Editing a nanobody against a Flavobacteriaceae DUF1801 protein

A loop tryptophan was the most distinctive residue of the chosen site on this DUF1801 domain-containing protein from Flavobacteriaceae. Strands bearing a tyrosine, a lysine and a histidine lay nearby, along with a second, glycine-rich loop. All structures and binding effects described here were predicted by computer, not measured in a laboratory.

Target sequence: MNKIKEVDEYIKKAPTQQSETLEKLRNLILETVPKSEELFKWGQPVYATEKNYVYLKSTKNHVNLGFFNFDKITDTNNLLEGTGKSMRHIKISNIDNFDINTLKEMIKQSSKF

Starting nanobody: QVQLVESGGGLVQAGGSLRLSCTASGRTDSIDGMAWFRQAPGKERDRVSAINLDNGYTWYHDSVKGRFTISRDNAKNTVYLQMNSLKPEDTAVYYCAAWFDFFPERIEDYDYWGQGTQVTVSS

Modelled complex:
Amino acid sequence: MNKIKEVDEYIKKAPTQQSETLEKLRNLILETVPKSEELFKWGQPVYATEKNYVYLKSTKNHVNLGFFNFDKITDTNNLLEGTGKSMRHIKISNIDNFDINTLKEMIKQSSKF
Amino acid sequence: QVQLVESGGGLVQAGGSLRLSCTASGRTDSIDGMAWFRQAPGKERDRVSAINLDNGYTWYHDSVKGRFTISRDNAKNTVYLQMNSLKPEDTAVYYCAAWFDFFPERIEDYDYWGQGTQVTVSS
């Protein structure tokens, strides 16, 4: 799996704290699901196997780790936020505040769908 | 809640131009993007254009590329669709739609819809 230039540039243009979080999440996604394809769709990093399963979005104050078809993901720790019909996200201001194994499991679950 | 209100529709001769507006109100800080759809009589509602409100990324259906331009005015919570070189086949009700999180691929995944504005292009 090759990292693509468009995502490199997206991360570089983000504010410094968000850029660090994006880099950590990018690596976590690719380590968790090595067969992932890294894509740049609609101005955002997207990760897919047979279908898109997560995306990354940088904001001024945090990074969103977004999940497609969130109703198929077990969220026992109530990390998912959002009010849309089909998608949810985890707001990550400081990745060190999260249990990495919990994030890995949610990423893995989304990738099998 | 978010409410979307379209305006700017009307009757125009072929070759003419119109500019549609869609103004969002309510909890607009949660909207990640907005799109224009159109529905001609007896046809399905089709996506015409979309814009990512965070980064300005745009998308156009092939049938309107080069003729239509989507844009935004953040201060007014408004997106625009500039329609140039209009053709009779552009006649439709135009709807504004909004989404949270990531750009929806299916029409049923759009979170909010406006009431629509009629565009009629006469020959």

Residues are numbered sequentially along each chain rather than by an antibody scheme. At the start, the nanobody's CDR2 met target Trp42 and Gly43, and Asp32 in its CDR1 formed a salt bridge with target Lys57. Its CDR3 reached from target Trp42 across the strands to the glycine-rich loop, Gly82 to Met87. Each variant was compared with the parent, meaning the best design up to that point.

1. D54V+Y110R was strongly disfavored by the calculation. In the parent, Asp54 of CDR2 had rested against target Lys57, and the backbone of Tyr110 in CDR3 had hydrogen-bonded to target Lys85. The variant had no reliable pose. Removing a negative charge near one lysine and adding a positive charge near another may have been costly, but the two effects could not be separated.

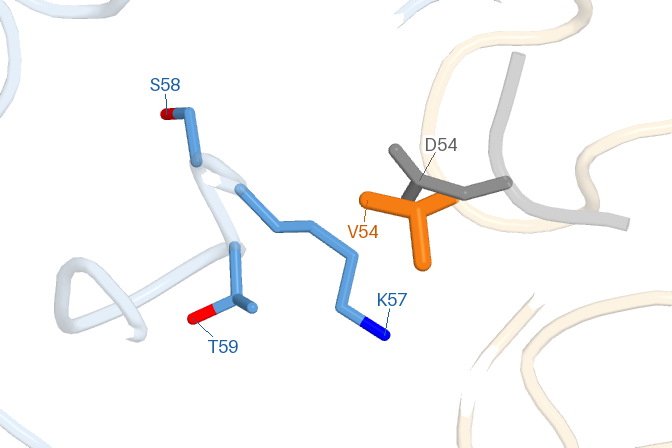
D54V near target Lys57, Ser58 and Thr59, with the old side chain gray, the new one orange and target residues blue. The close-ups each come from a single predicted structure, whose polar contacts are dashed; only those that persist from model to model count as bonds in the text.

2. The calculation was essentially indifferent to F103W+E108D, both in CDR3. The larger ring of Trp103 lay against target Trp42 as phenylalanine had, and Asp108, like glutamate, only grazed target Lys85. Some contacts were gained elsewhere in CDR3 while others were lost in CDR2. Both edits preserved the character of the side chain, which may explain the even result. The starting design remained the parent.

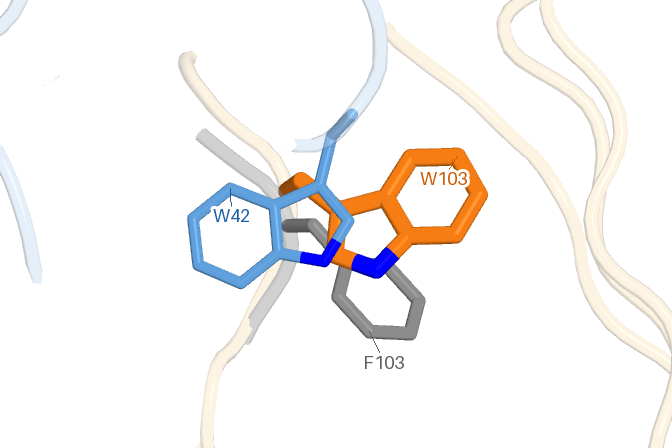
F103W beside target Trp42.

3. F100K+F103W was favored by the calculation and became the parent. Lys100 in CDR3 kept the phenylalanine's packing against target Thr83 and Gly84 and added a hydrogen bond to Thr83, while Trp103 stayed on target Trp42. The neighboring Asp101 gained backbone partners in the glycine-rich loop, although CDR2 again lost contacts. A long chain with a polar tip plausibly suited this polar loop, but Lys100 was never tested alone.

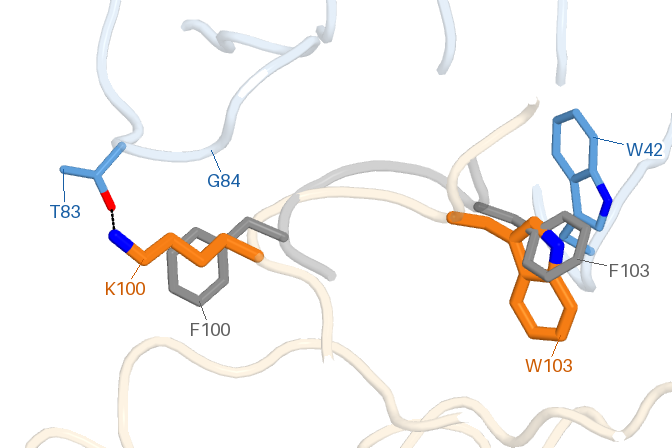
F100K+F103W with target Trp42, Thr83 and Gly84.

4. The calculation strongly favored E105M+R106T, and both CDR3 edits were carried forward. Glu105 had lain against target Trp42 and Phe68 and hydrogen-bonded to the target's Asn52. Methionine gave up that bond but extended the packing to target Ser86 and Met87. Arg106 had made no lasting contact, whereas threonine settled against target Lys85, as did the binder's Glu108. Lys100 lost its contacts with the loop. The pair probably helped by taking one charge out of a hydrophobic patch and another away from a lysine, though each edit's share was unknown.

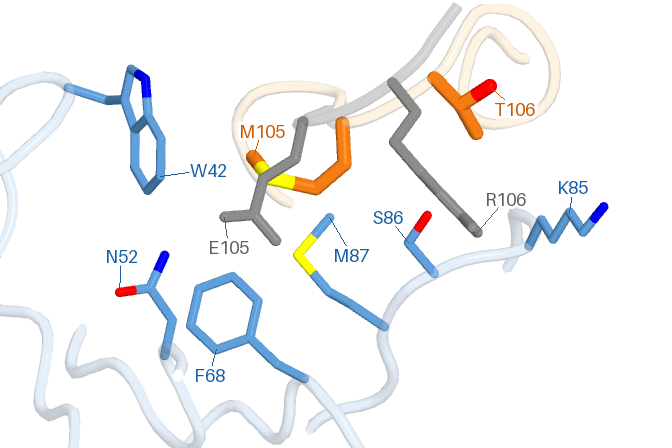
E105M+R106T among target Trp42, Asn52, Phe68, Lys85, Ser86 and Met87.

5. D101Y, in CDR3, was favored by the calculation and joined the parent. Aspartate had touched target His89 and made hydrogen bonds, involving backbone atoms, with target Lys57 and Thr83. Tyrosine lost those bonds and instead packed against Gly82, Thr83 and His89. Glycine leaves the backbone exposed for a flat ring to lie on, so broader surface contact apparently outweighed the lost polar interactions.

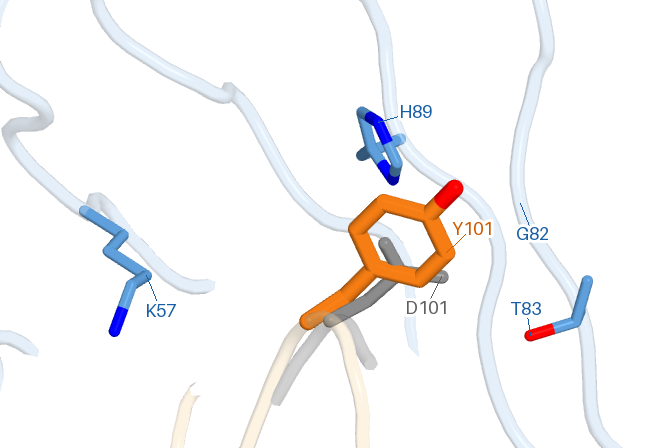
D101Y with target Lys57, Gly82, Thr83 and His89.

6. With D109Q, the calculation disfavored the variant by a wide margin. Asp109 in CDR3 had hydrogen-bonded to the backbone of target Lys85 and Ser86 and to the Ser86 side chain. Glutamine merely leaned on Lys85, and new hydrogen bonds from the binder's Lys100 and Asp111 did not make up the difference. A short carboxylate is well suited to accepting bonds from backbone NH groups, and the longer, neutral amide probably could not reproduce that geometry.

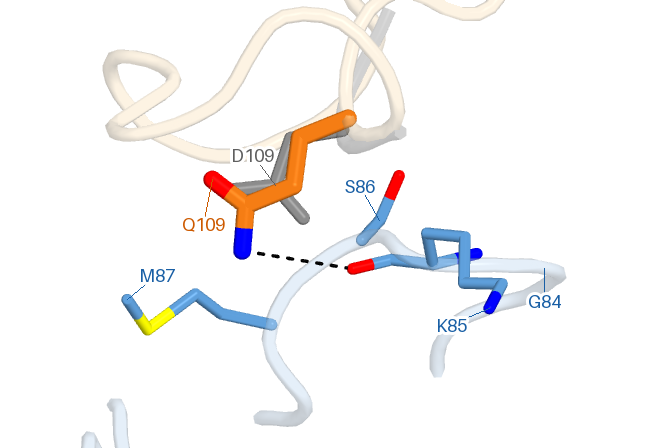
D109Q beside the target loop from Gly84 to Met87.

7. F102S was disfavored by the calculation. Phe102 in CDR3 had sat among target Trp42, Gln44, Tyr55, Phe68 and Met87, a largely aromatic and hydrophobic pocket. Serine gained a hydrogen bond to Gln44 and still touched Tyr55 and Met87, but no longer reached Trp42 or Phe68. The binder's Met105 also lost contact with Met87. The new bond seemed a poor exchange for a filled pocket.

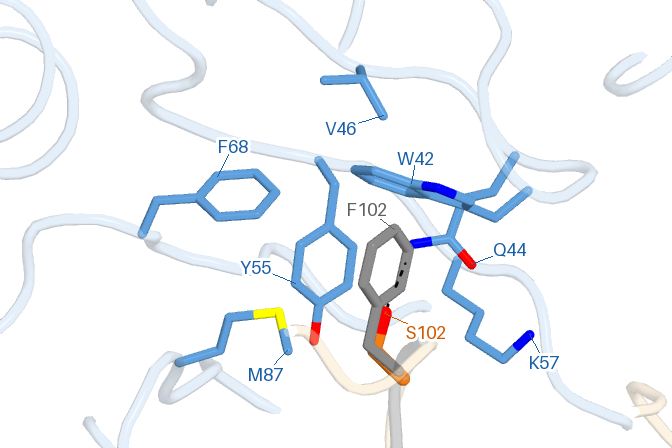
F102S among target Trp42, Gln44, Val46, Tyr55, Lys57, Phe68 and Met87.

8. The calculation disfavored T58A+Y101D. Position 58 in CDR2 had no stable contact with the target as either residue. Asp101 recovered its earlier hydrogen bonds with target Lys57 and Thr83 but lost the ring's packing on Gly82 and Thr83. Since this reversed the isolated gain of variant 5, it was the likelier cause, although an indirect effect of Ala58 remained possible.

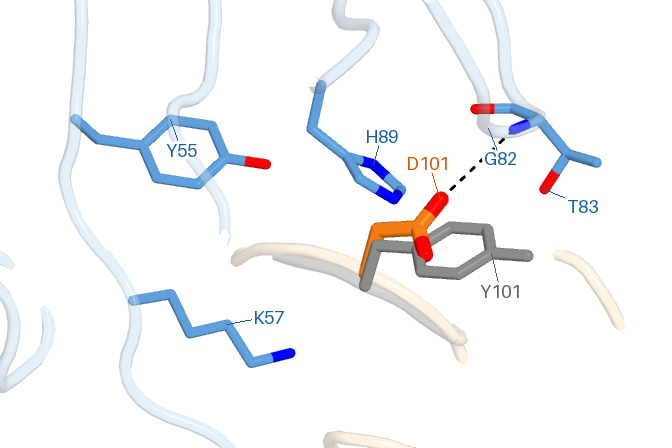
Y101D with target Tyr55, Lys57, Gly82, Thr83 and His89.

9. F102Y+E108W emerged as heavily disfavored by the calculation. Tyr102 kept most of the pocket contacts but lost target Phe68, perhaps because its hydroxyl fitted poorly in nonpolar surroundings. Trp108 still touched target Lys85 but could not form the salt bridge that Glu108 made in this parent. Either loss, or both, could have accounted for the result.

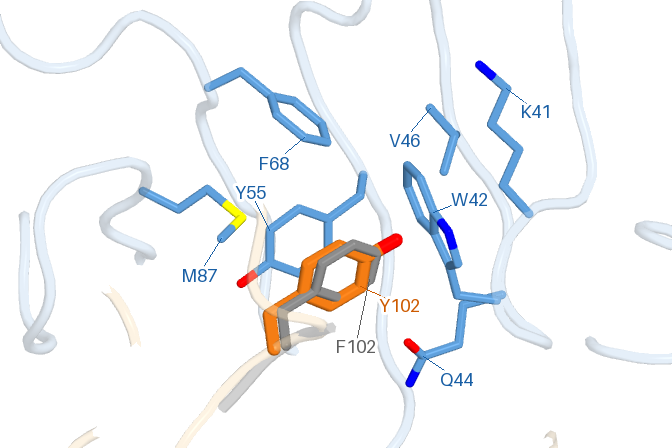
F102Y among target Lys41, Trp42, Gln44, Val46, Tyr55, Phe68 and Met87.

10. M105F+T106E was disfavored by the calculation. Phe105 retained contact with target Trp42, Phe68 and Met87 but not Ser86, and the binder's Asp109 also lost its packing on Ser86. Glu106 rested on target Lys85 as threonine had, without forming a salt bridge. A rigid ring may have fitted less well than flexible methionine, but neither edit was isolated.

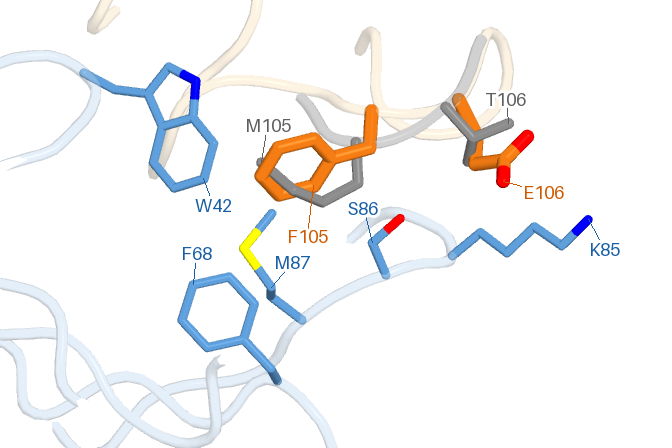
M105F+T106E with target Trp42, Phe68, Lys85, Ser86 and Met87.

11. The calculation came out strongly against Y57L. Tyr57 in CDR2 had packed against target Trp42, and with leucine the complex could not be placed reliably. Leucine is hydrophobic but lacks a flat aromatic face, which suggested that shape mattered beside the tryptophan as well as hydrophobicity.

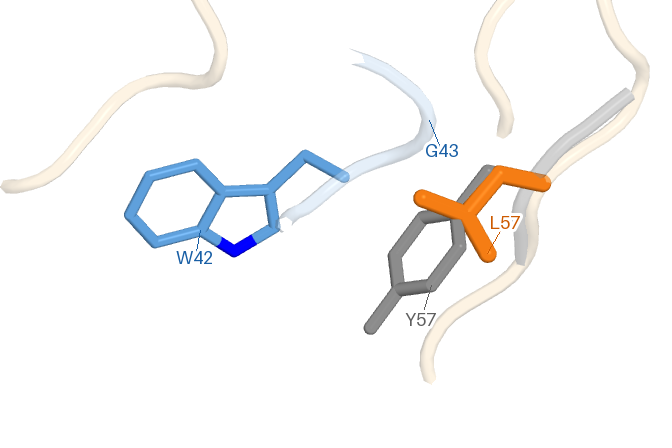
Y57L near target Trp42 and Gly43, with the variant laid onto the parent's pose.

12. D109T was sharply disfavored by the calculation. The parent's aspartate had hydrogen-bonded to target Lys85 and Ser86, while the threonine variant yielded no trustworthy binding mode. Threonine is short and polar but uncharged, so together with variant 6 this pointed to a need for the carboxylate itself.

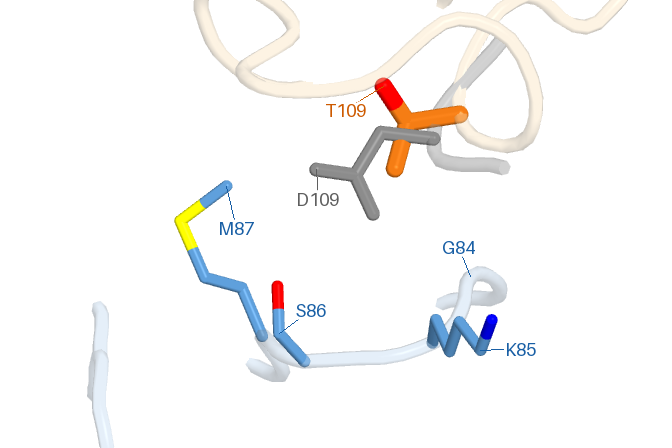
D109T beside target Gly84, Lys85, Ser86 and Met87.

13. Y101D+D109S was disfavored by the calculation to a large degree. Asp101 traded the tyrosine's packing for hydrogen bonds to the backbone of target Thr83 and Gly84. Ser109 only brushed target Lys85 and Ser86, losing the aspartate's bonds. The binder's Met105 lost contact with target Phe68, Ser86 and Met87, although Lys100 regained Thr83. Both positions had proved sensitive on their own, so both edits probably contributed.

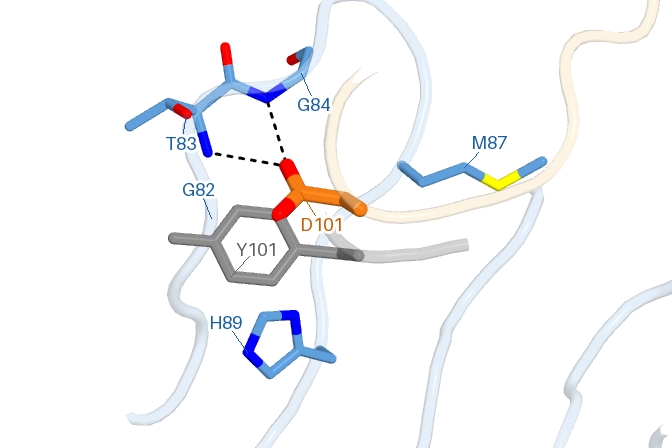
Y101D with target Gly82, Thr83, Gly84, Met87 and His89.

14. For T106K, the calculation returned a strongly disfavored result. Thr106 had packed against target Lys85, and the lysine variant had no dependable pose. Repulsion between the two lysines was a plausible cause, consistent with the original Arg106 making no lasting contact. Glutamate had brought no evident benefit in variant 10, however, so small size may also have mattered.

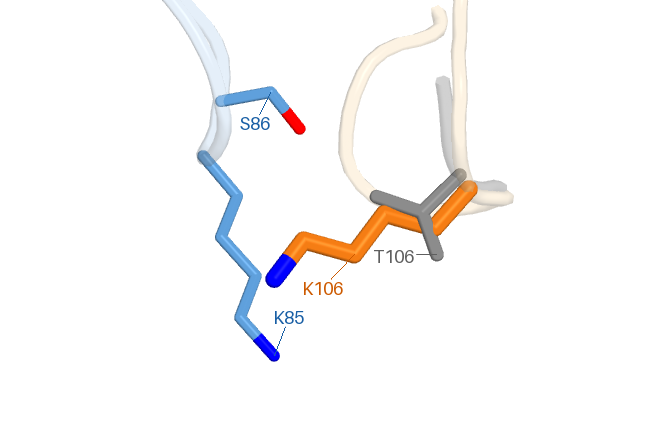
T106K near target Lys85 and Ser86, with the variant laid onto the parent's pose.

15. D32T was strongly disfavored by the calculation. The edit removed the CDR1 carboxylate that had formed a salt bridge with target Lys57, and no convincing pose was found. Neutral threonine cannot pair charges with a lysine, which suggested that this bridge helped position the nanobody.

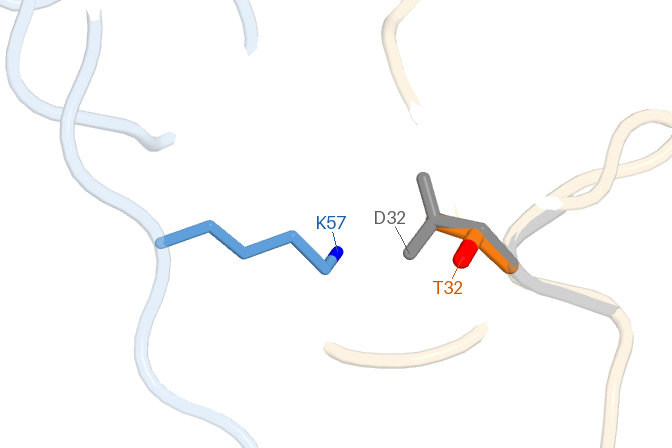
D32T near target Lys57, with the variant laid onto the parent's pose.

16. The calculation heavily disfavored N52Y+N55V, both in CDR2. The binder's Asn52 had only skimmed target Lys57, and tyrosine added no more than glancing contact with target Trp42 and Gln44. Asn55 had hydrogen-bonded to the backbone of target Trp42 and Gly43, whereas valine, with no polar group on its side chain, made no persistent contact. Those lost bonds were the most visible explanation, though the bulk of Tyr52 may have contributed.

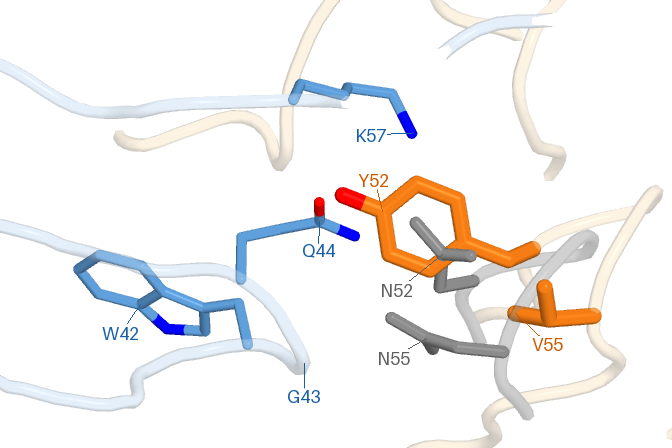
N52Y+N55V with target Trp42, Gly43, Gln44 and Lys57.

The best design overall was variant 5, carrying F100K+D101Y+F103W+E105M+R106T, all in CDR3. The calculation strongly favored it over the starting nanobody and modelled its interface with confidence.

Final nanobody: QVQLVESGGGLVQAGGSLRLSCTASGRTDSIDGMAWFRQAPGKERDRVSAINLDNGYTWYHDSVKGRFTISRDNAKNTVYLQMNSLKPEDTAVYYCAAWKYFWPMTIEDYDYWGQGTQVTVSS

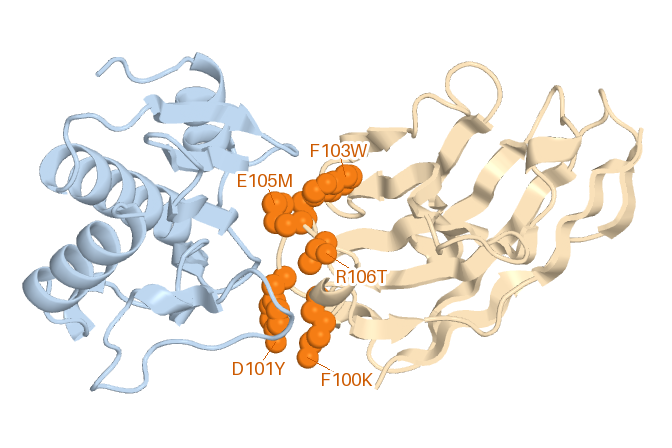
The whole final complex, with the target pale blue, the binder pale orange and side chains that differ from the start as orange spheres.

On this target, the predictions favored aromatic and hydrophobic packing around Trp42 and the adjoining pocket of Tyr55, Phe68 and Met87. The binder supplied it with an aromatic ring at 57, phenylalanine at 102 and methionine at 105, while either phenylalanine or tryptophan appeared acceptable at 103. Tyrosine at 101 was preferred to aspartate against target Gly82, Thr83 and His89. Lys100 was retained but made no lasting contact in the final model.

Around that core, the predictions favored specific polar partners: binder Asp32 for target Lys57, and binder Asp109 for the backbone of target Lys85 and Ser86. With less certainty, because they were only changed in pairs, they also supported binder Asn55 against the backbone of target Trp42 and Gly43, and binder Glu108 against target Lys85. Small, neutral threonine suited position 106. The changes to avoid, by these predictions, were neutralizing Asp32 or Asp109, giving up the rings at 57, 101 or 102, and placing a long, positively charged side chain beside target Lys85.